The target is a DUF2147 domain-containing protein from Acidobacteriota: MKHFGKKVFGLLAIAGLSAVATFAQSNLAVGLWKSEEPDKTTLIRTYEENGKLMGKVEKLVKKGVEDTTATCTKCTGESKDKPIAGLPLIWDMKKDGAKWTNGKILEPDTGKVYACKIEPSPDGKKLNVRGSILFLGKTQVWARVE

The starting design is a 69-residue minibinder: QRNFSKAQLRRGIREAARIIQAEYPNITVDVAKALAGDVTAEELREYLDFIFDEMAGNPKVQALRRLYQ

Computed backbone of the complex, before any changes:
Amino acid sequence: MKHFGKKVFGLLAIAGLSAVATFAQSNLAVGLWKSEEPDKTTLIRTYEENGKLMGKVEKLVKKGVEDTTATCTKCTGESKDKPIAGLPLIWDMKKDGAKWTNGKILEPDTGKVYACKIEPSPDGKKLNVRGSILFLGKTQVWARVE
Amino acid sequence: QRNFSKAQLRRGIREAARIIQAEYPNITVDVAKALAGDVTAEELREYLDFIFDEMAGNPKVQALRRLYQ
């Protein structure tokens, strides 16, 4: 059979490579991340939805024990009094080369929402997360778990 | 409530930034951005008050706040 469609060279590889390239660009900021604090560890799941980077609290751990009951008492709007586990944390991040910008991040302990910038490290092992309000900024580095 | 010059308010913002950066290594105050351009004394006062409110739990910031009352 002389039909080109029998061969997987070129065309199928190109299609697969295109999918890999698209996924690879979002993969560096997509994953499961660990934020360590003295009193707690937070696992944050980041994902892409409609071309935007989003994130939620997947798990909260206090003193080595999963906490499923803590709530966002200082939050406003849809997040008010919701469990912190499962809470939307990062939203509407726009792709900006290797970075994600112009999104928001929620600080559950204070209910404050910051303008957010996110940059994965080149090796994909760290996520640099910067939240800002006016000229005041906070920087965190999260370690990749998945 | 006293009226403060732009120079006095800029000094307050710089001192608050110094306190914050000494005690909170993950927090930055972009002093250049806060002081850039043709900011009015009223705007500088609003910036300083914003810092004072955000850092109200810090005793050194509270002491600085009292100098600007």

The site consists of target strand residues K112, Y114, R130, I133 and L136 through T139, plus loop residues L134 and F135. Binder strand 1 and its flanking loops pair with the target backbone, while helices 2 and 3 lie against target F135. All structures and outcomes here are computed predictions, and none has been confirmed by experiment. Each step makes one or two replacements in the template, meaning the best binder design so far.

The first step is F50I in helix 3, where the phenylalanine rests against target I133, L134, F135 and L136. The variant is a poorer predicted binder, so the template stays. It cannot be placed reliably on the target. Isoleucine is also hydrophobic, but its branch next to the backbone may fit this helical position badly.

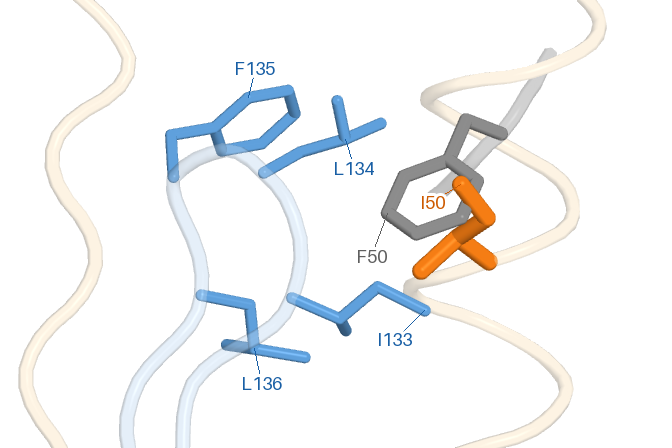
F50I beside target I133 through L136, with the old side chain gray, the new one orange and target residues blue. Dashes in these pictures mark polar contacts in a single prediction; a bond that most other predictions lack is treated as absent in the text.

N26H changes the loop before strand 1, where the asparagine shares a backbone hydrogen bond with target T139. This replacement is expected to hurt and is dropped. The binding geometry becomes uncertain. Histidine has the same backbone groups, so asparagine may matter for the shape it gives the loop.

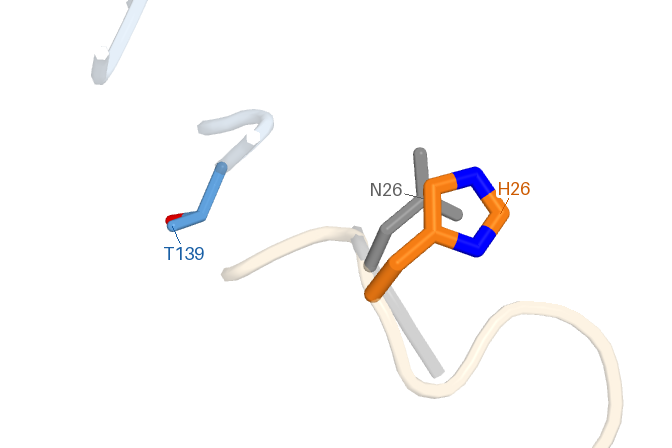
N26H overlaid on the earlier pose, with target T139.

T28I and V29R come together in strand 1. Binder T28 pairs with the backbone of target G137, and V29 touches target F135. The result is a poorer predicted binder and is set aside. No dependable complex emerges. Arginine may be unwelcome beside a hydrophobic ring, but either replacement could be responsible.

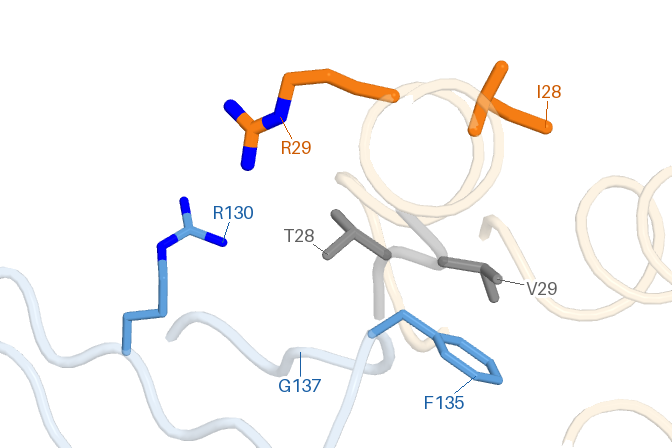
T28I and V29R overlaid on the earlier pose, with target R130, F135 and G137.

I27M alters a strand 1 residue lying against target L136 and K138. It is expected to hurt, and isoleucine stays. The variant's position on the target is unresolved. Flexible methionine favors strands less than isoleucine does, which may loosen the paired segment.

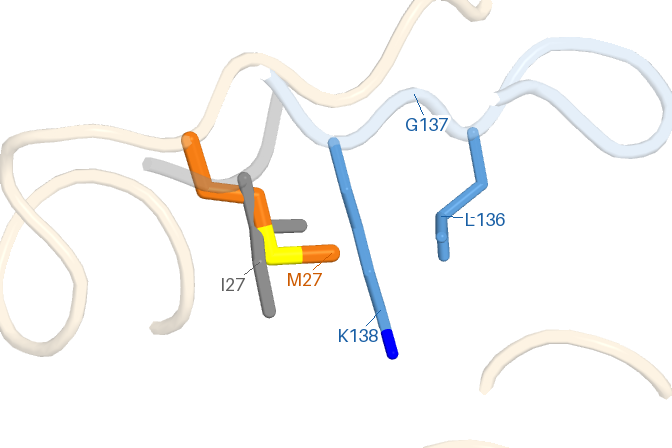
I27M overlaid on the earlier pose, with target L136, G137 and K138.

F50L returns to the helix 3 ring that covers target I133 through L136. This variant is a far better predicted binder and becomes the template. L50 contacts target K112, I133, F135 and L136. Binder Y47 takes over the contact with target L134, and binder I27 loses target L136. Leucine probably fits because it is smaller than phenylalanine and better suited to a helix than isoleucine.

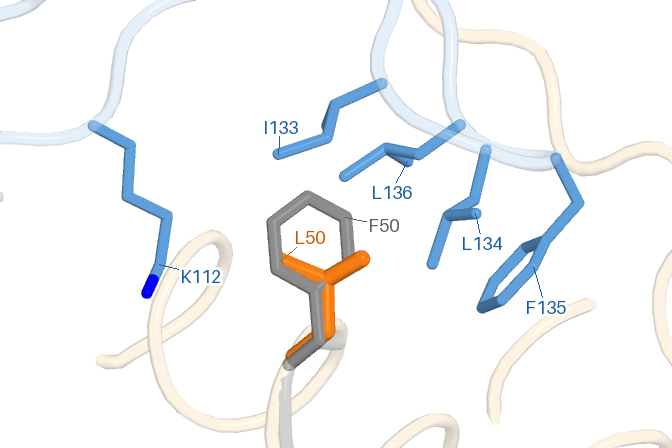
F50L with the old binder overlaid on the new pose, beside target K112 and I133 through L136.

The next step combines A41P in helix 3 with N58S in a loop. Neither original residue has a lasting contact with the target. The pair is expected to help, and both enter the template. The new residues make no consistent contact either, so the interface does not explain the gain, and neither can be credited alone.

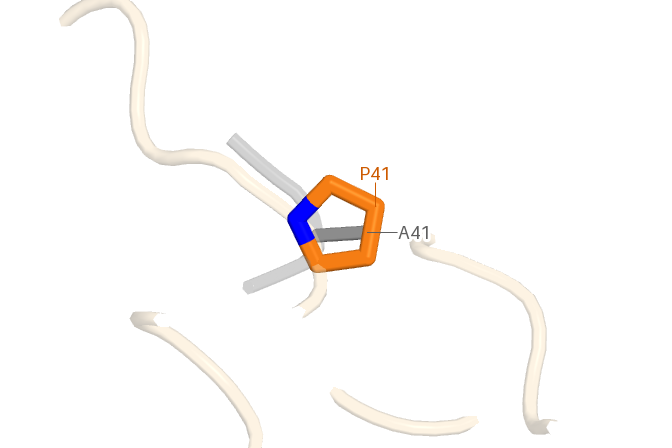
A41P, with no target residue near enough to draw.

I27Y puts an aromatic ring in strand 1, where isoleucine now touches only target K138. Predicted binding is about the same, and the template keeps I27. Tyrosine preserves that contact. Binder E54 moves its salt bridge from target K138 to K112 and leans on target Y114, while binder K33 loses a hydrogen bond to the target L134 backbone and binder L50 leaves target K112. Tyrosine may be tolerated because it also sits well in strands.

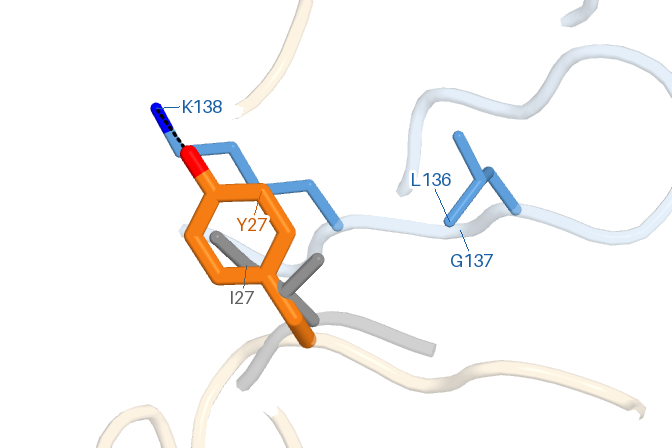
I27Y with target L136, G137 and K138.

D30T changes the loop after strand 1, where aspartate lies against target F135 and shares a backbone hydrogen bond with it. The variant is a far poorer predicted binder and is discarded. Its contacts cannot be assigned with confidence. The aspartate side chain may help hold the turn into helix 2 in a way that threonine does not.

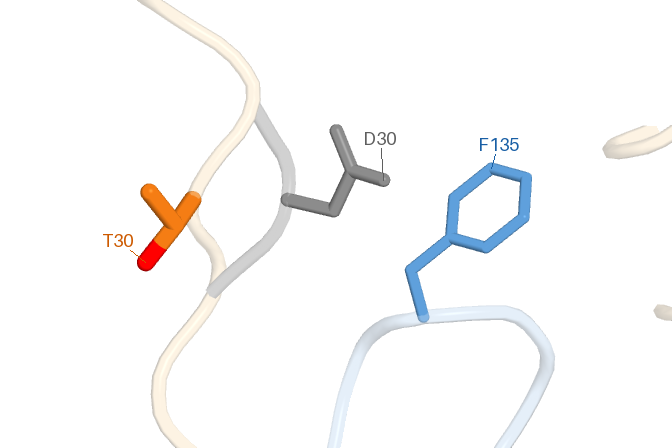
D30T with target F135.

In helix 3, I51R replaces another side chain that meets target F135. This is expected to hurt badly, so I51 remains. No reliable arrangement is found, plausibly because a long, charged side chain is costly to bury in the hydrophobic cluster around that ring.

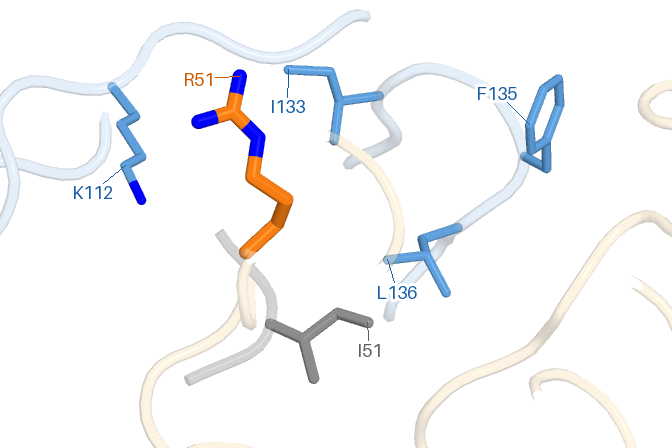
I51R with target K112, I133, F135 and L136.

D30K reverses the charge of the loop residue that touches target F135 and pairs with its backbone. A much poorer predicted binder results, and the template is unchanged. How it would sit on the target is unclear. As with threonine, losing the short, acidic side chain may unsettle the turn, and a positive charge near target R130 could add to the cost.

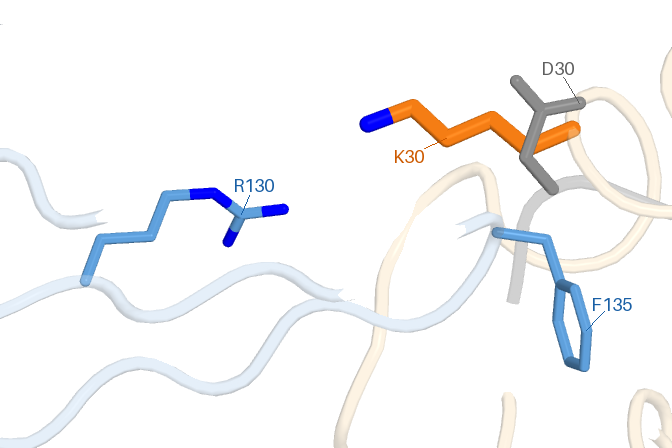
D30K overlaid on the earlier pose, with target R130 and F135.

L50W and E54I are made together in helix 3. In the template, L50 contacts target K112, I133 and F135. Binder E54 forms a salt bridge with target K138 and a hydrogen bond with target Y114, touches target K112 and L136, and sits near the like charge of target E107. The combination is expected to hurt greatly and is not kept.

The binder shifts on the target. W50 hydrogen bonds to target Y114 and lies against it and L136 through K138, while I54 meets target E107 and K138. The strand pairing slips by two residues: binder N26 moves from target T139 to V141, and binder T28 from target G137 to T139, also losing its bond to target R130. Binder Y24 reaches target P38. Tryptophan's bulk, the loss of glutamate's polar contacts, or both could drive the slip.

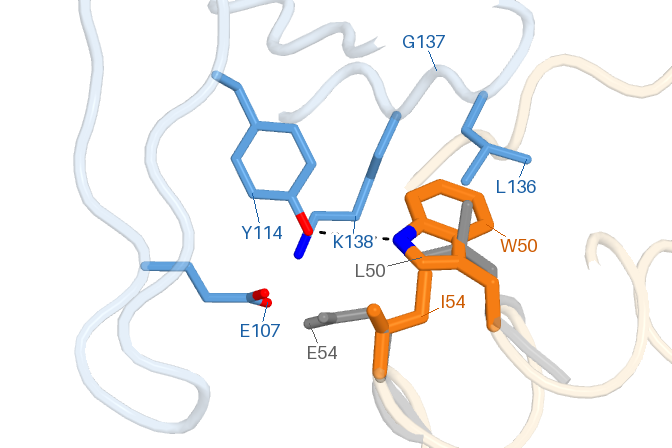
L50W and E54I with the old binder overlaid on the new pose, beside target E107, Y114 and L136 through K138.

V29D in strand 1 comes with D53W in helix 3. The valine rests on target F135, and the aspartate forms a salt bridge with target K112. Together they give a far poorer predicted binder, and both are dropped. The complex is too uncertain to read. A charge beside target F135 is a plausible cause, as with V29R, but neither step isolates position 29.

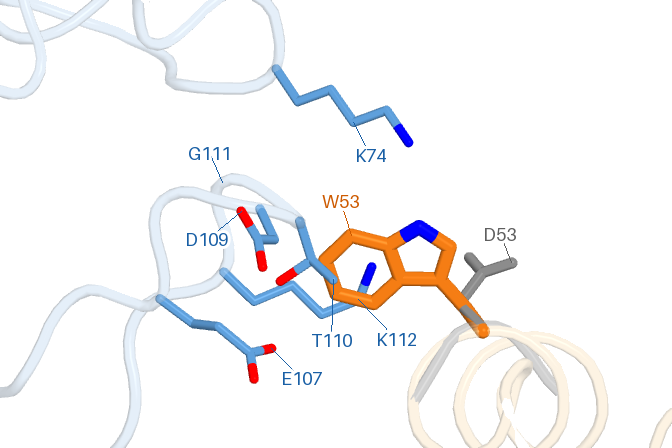
D53W overlaid on the earlier pose, with target K74, E107 and D109 through K112.

E46S and I51L both lie in helix 3, where E46 has no regular target partner and I51 contacts target F135. The pair is expected to make little difference and is not adopted. S46 likewise lacks a partner, and L51 still meets target F135. Set against I51R, this suggests that hydrophobic character matters more at position 51 than exact shape.

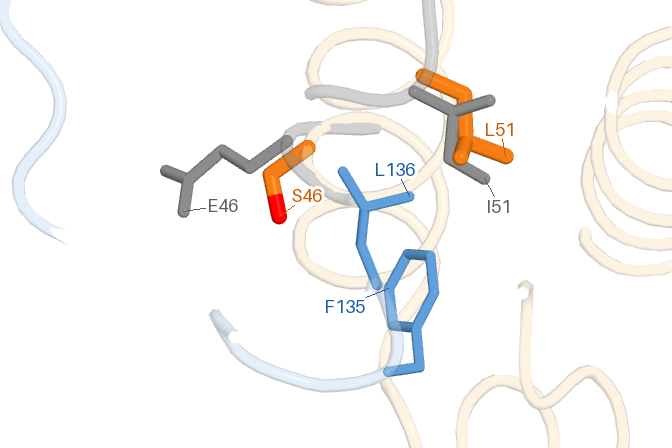
I51L and E46S with target F135 and L136.

I27V shortens the strand 1 side chain that rests on target K138. The variant is a better predicted binder and becomes the template. Valine keeps that contact, and binder E54 gains a salt bridge with target K112 and packing against Y114 while no longer sitting close to target E107. Binder L50 trades target K112 for L134, and binder K33 loses its bond to the target L134 backbone. A compact, strand-favoring residue may seat the binder better. Several of these shifts also accompany I27Y, however, so they do not fully explain the gain.

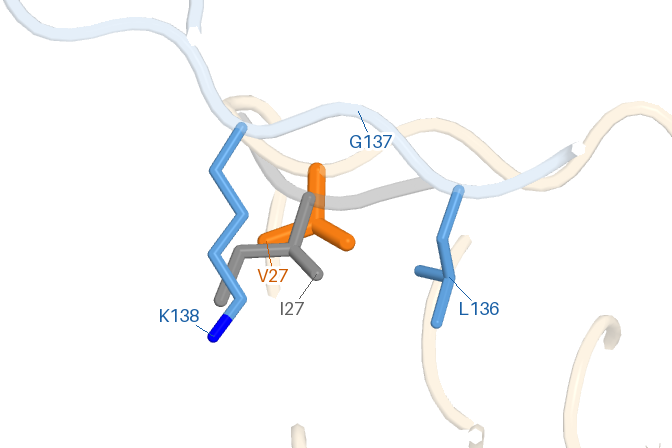
I27V with target L136, G137 and K138.

Y47K replaces a helix 3 ring that touches target L134 and F135. Predicted binding barely changes, and tyrosine stays. K47 retains only the contact with target F135, while binder V29 gains target L136. Lysine's hydrocarbon stem may supply enough of the packing.

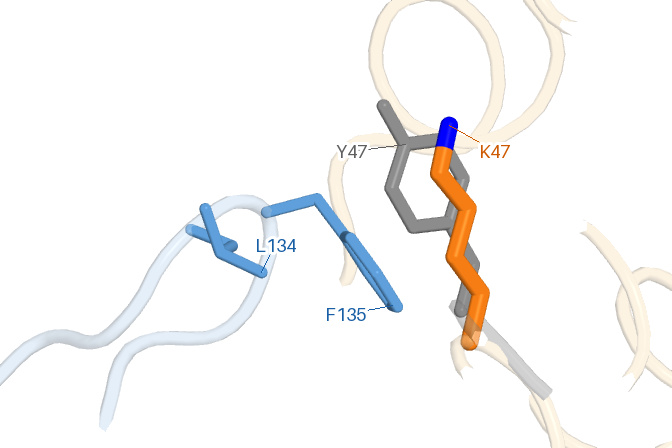
Y47K with target L134 and F135.

D53S changes a helix 3 aspartate that now only grazes target K112. It is expected neither to help nor to hurt, so the template stands. Serine hydrogen bonds to target K112, and binder V29 again picks up target L136. A negative charge seems dispensable at this position.

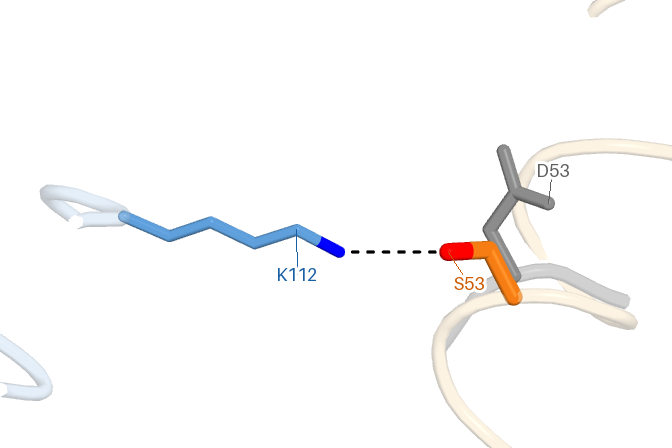
D53S with target K112.

In helix 2, K33M removes the charge from a side chain lying against target F135. The variant is a much poorer predicted binder and is rejected. It has no well-defined placement. Methionine could offer similar packing, so that contact does not explain the loss; lysine's charge may support the binder's local structure.

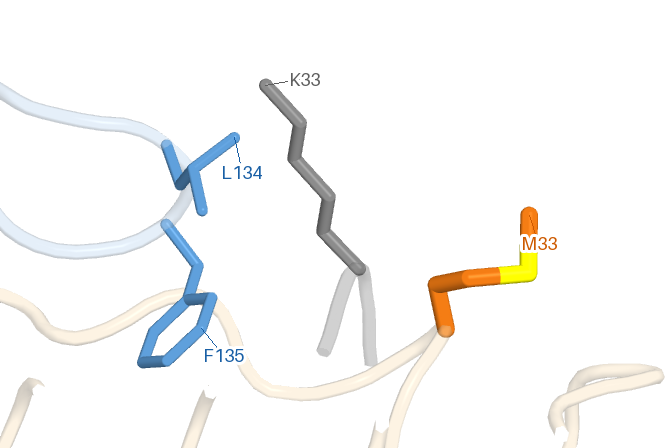
K33M overlaid on the earlier pose, with target L134 and F135.

D30Y places a ring at the loop position that contacts target F135 and bonds to its backbone. The replacement is expected to hurt severely, and D30 is retained. No trustworthy contacts can be read. Since small polar, positive and aromatic substitutes all fare badly, the loop probably depends on aspartate's particular size and charge.

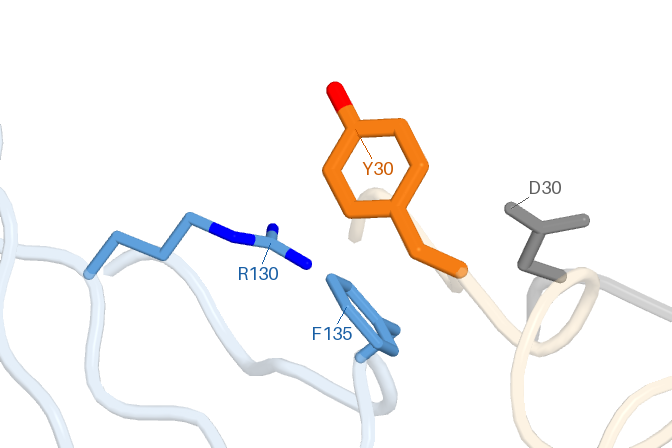
D30Y with target R130 and F135.

The best design carries I27V, A41P, F50L and N58S. It is a far better predicted binder than the start, with a confidently modelled interface.

Its sequence is: QRNFSKAQLRRGIREAARIIQAEYPNVTVDVAKALAGDVTPEELREYLDLIFDEMAGSPKVQALRRLYQ

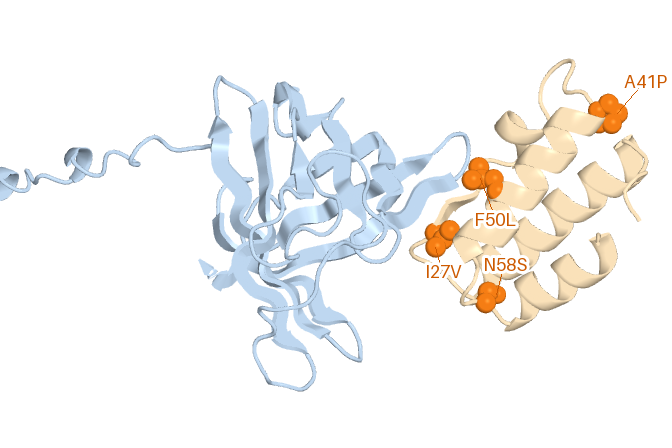
The final complex, with the target pale blue, the binder pale orange and side chains that differ from the start as orange spheres.

The predictions favor a binder that pairs with the target's strand and surrounds target F135. Binder N26, T28 and D30 make the backbone bonds to target T139, G137 and F135, with T28 also bonding to target R130. Asparagine is preferred at 26, aspartate at 30, and a strand-favoring residue at 27, where valine does best. Binder V29, K33, A34, Y47, L50 and I51 enclose the ring, with leucine favored at 50, isoleucine or leucine at 51, and lysine at 33. Beside this cluster, binder E54 provides an acidic partner for target K112, Y114 and K138.

Binder positions 47 and 53 appear more forgiving, accepting lysine and serine respectively. The predictions argue against replacing D30, and against histidine at 26, methionine at 27 or 33, isoleucine or phenylalanine at 50, and arginine at 51. On the weaker evidence of paired replacements, they also disfavor a charge at 29 and tryptophan at 50 combined with loss of the glutamate at 54.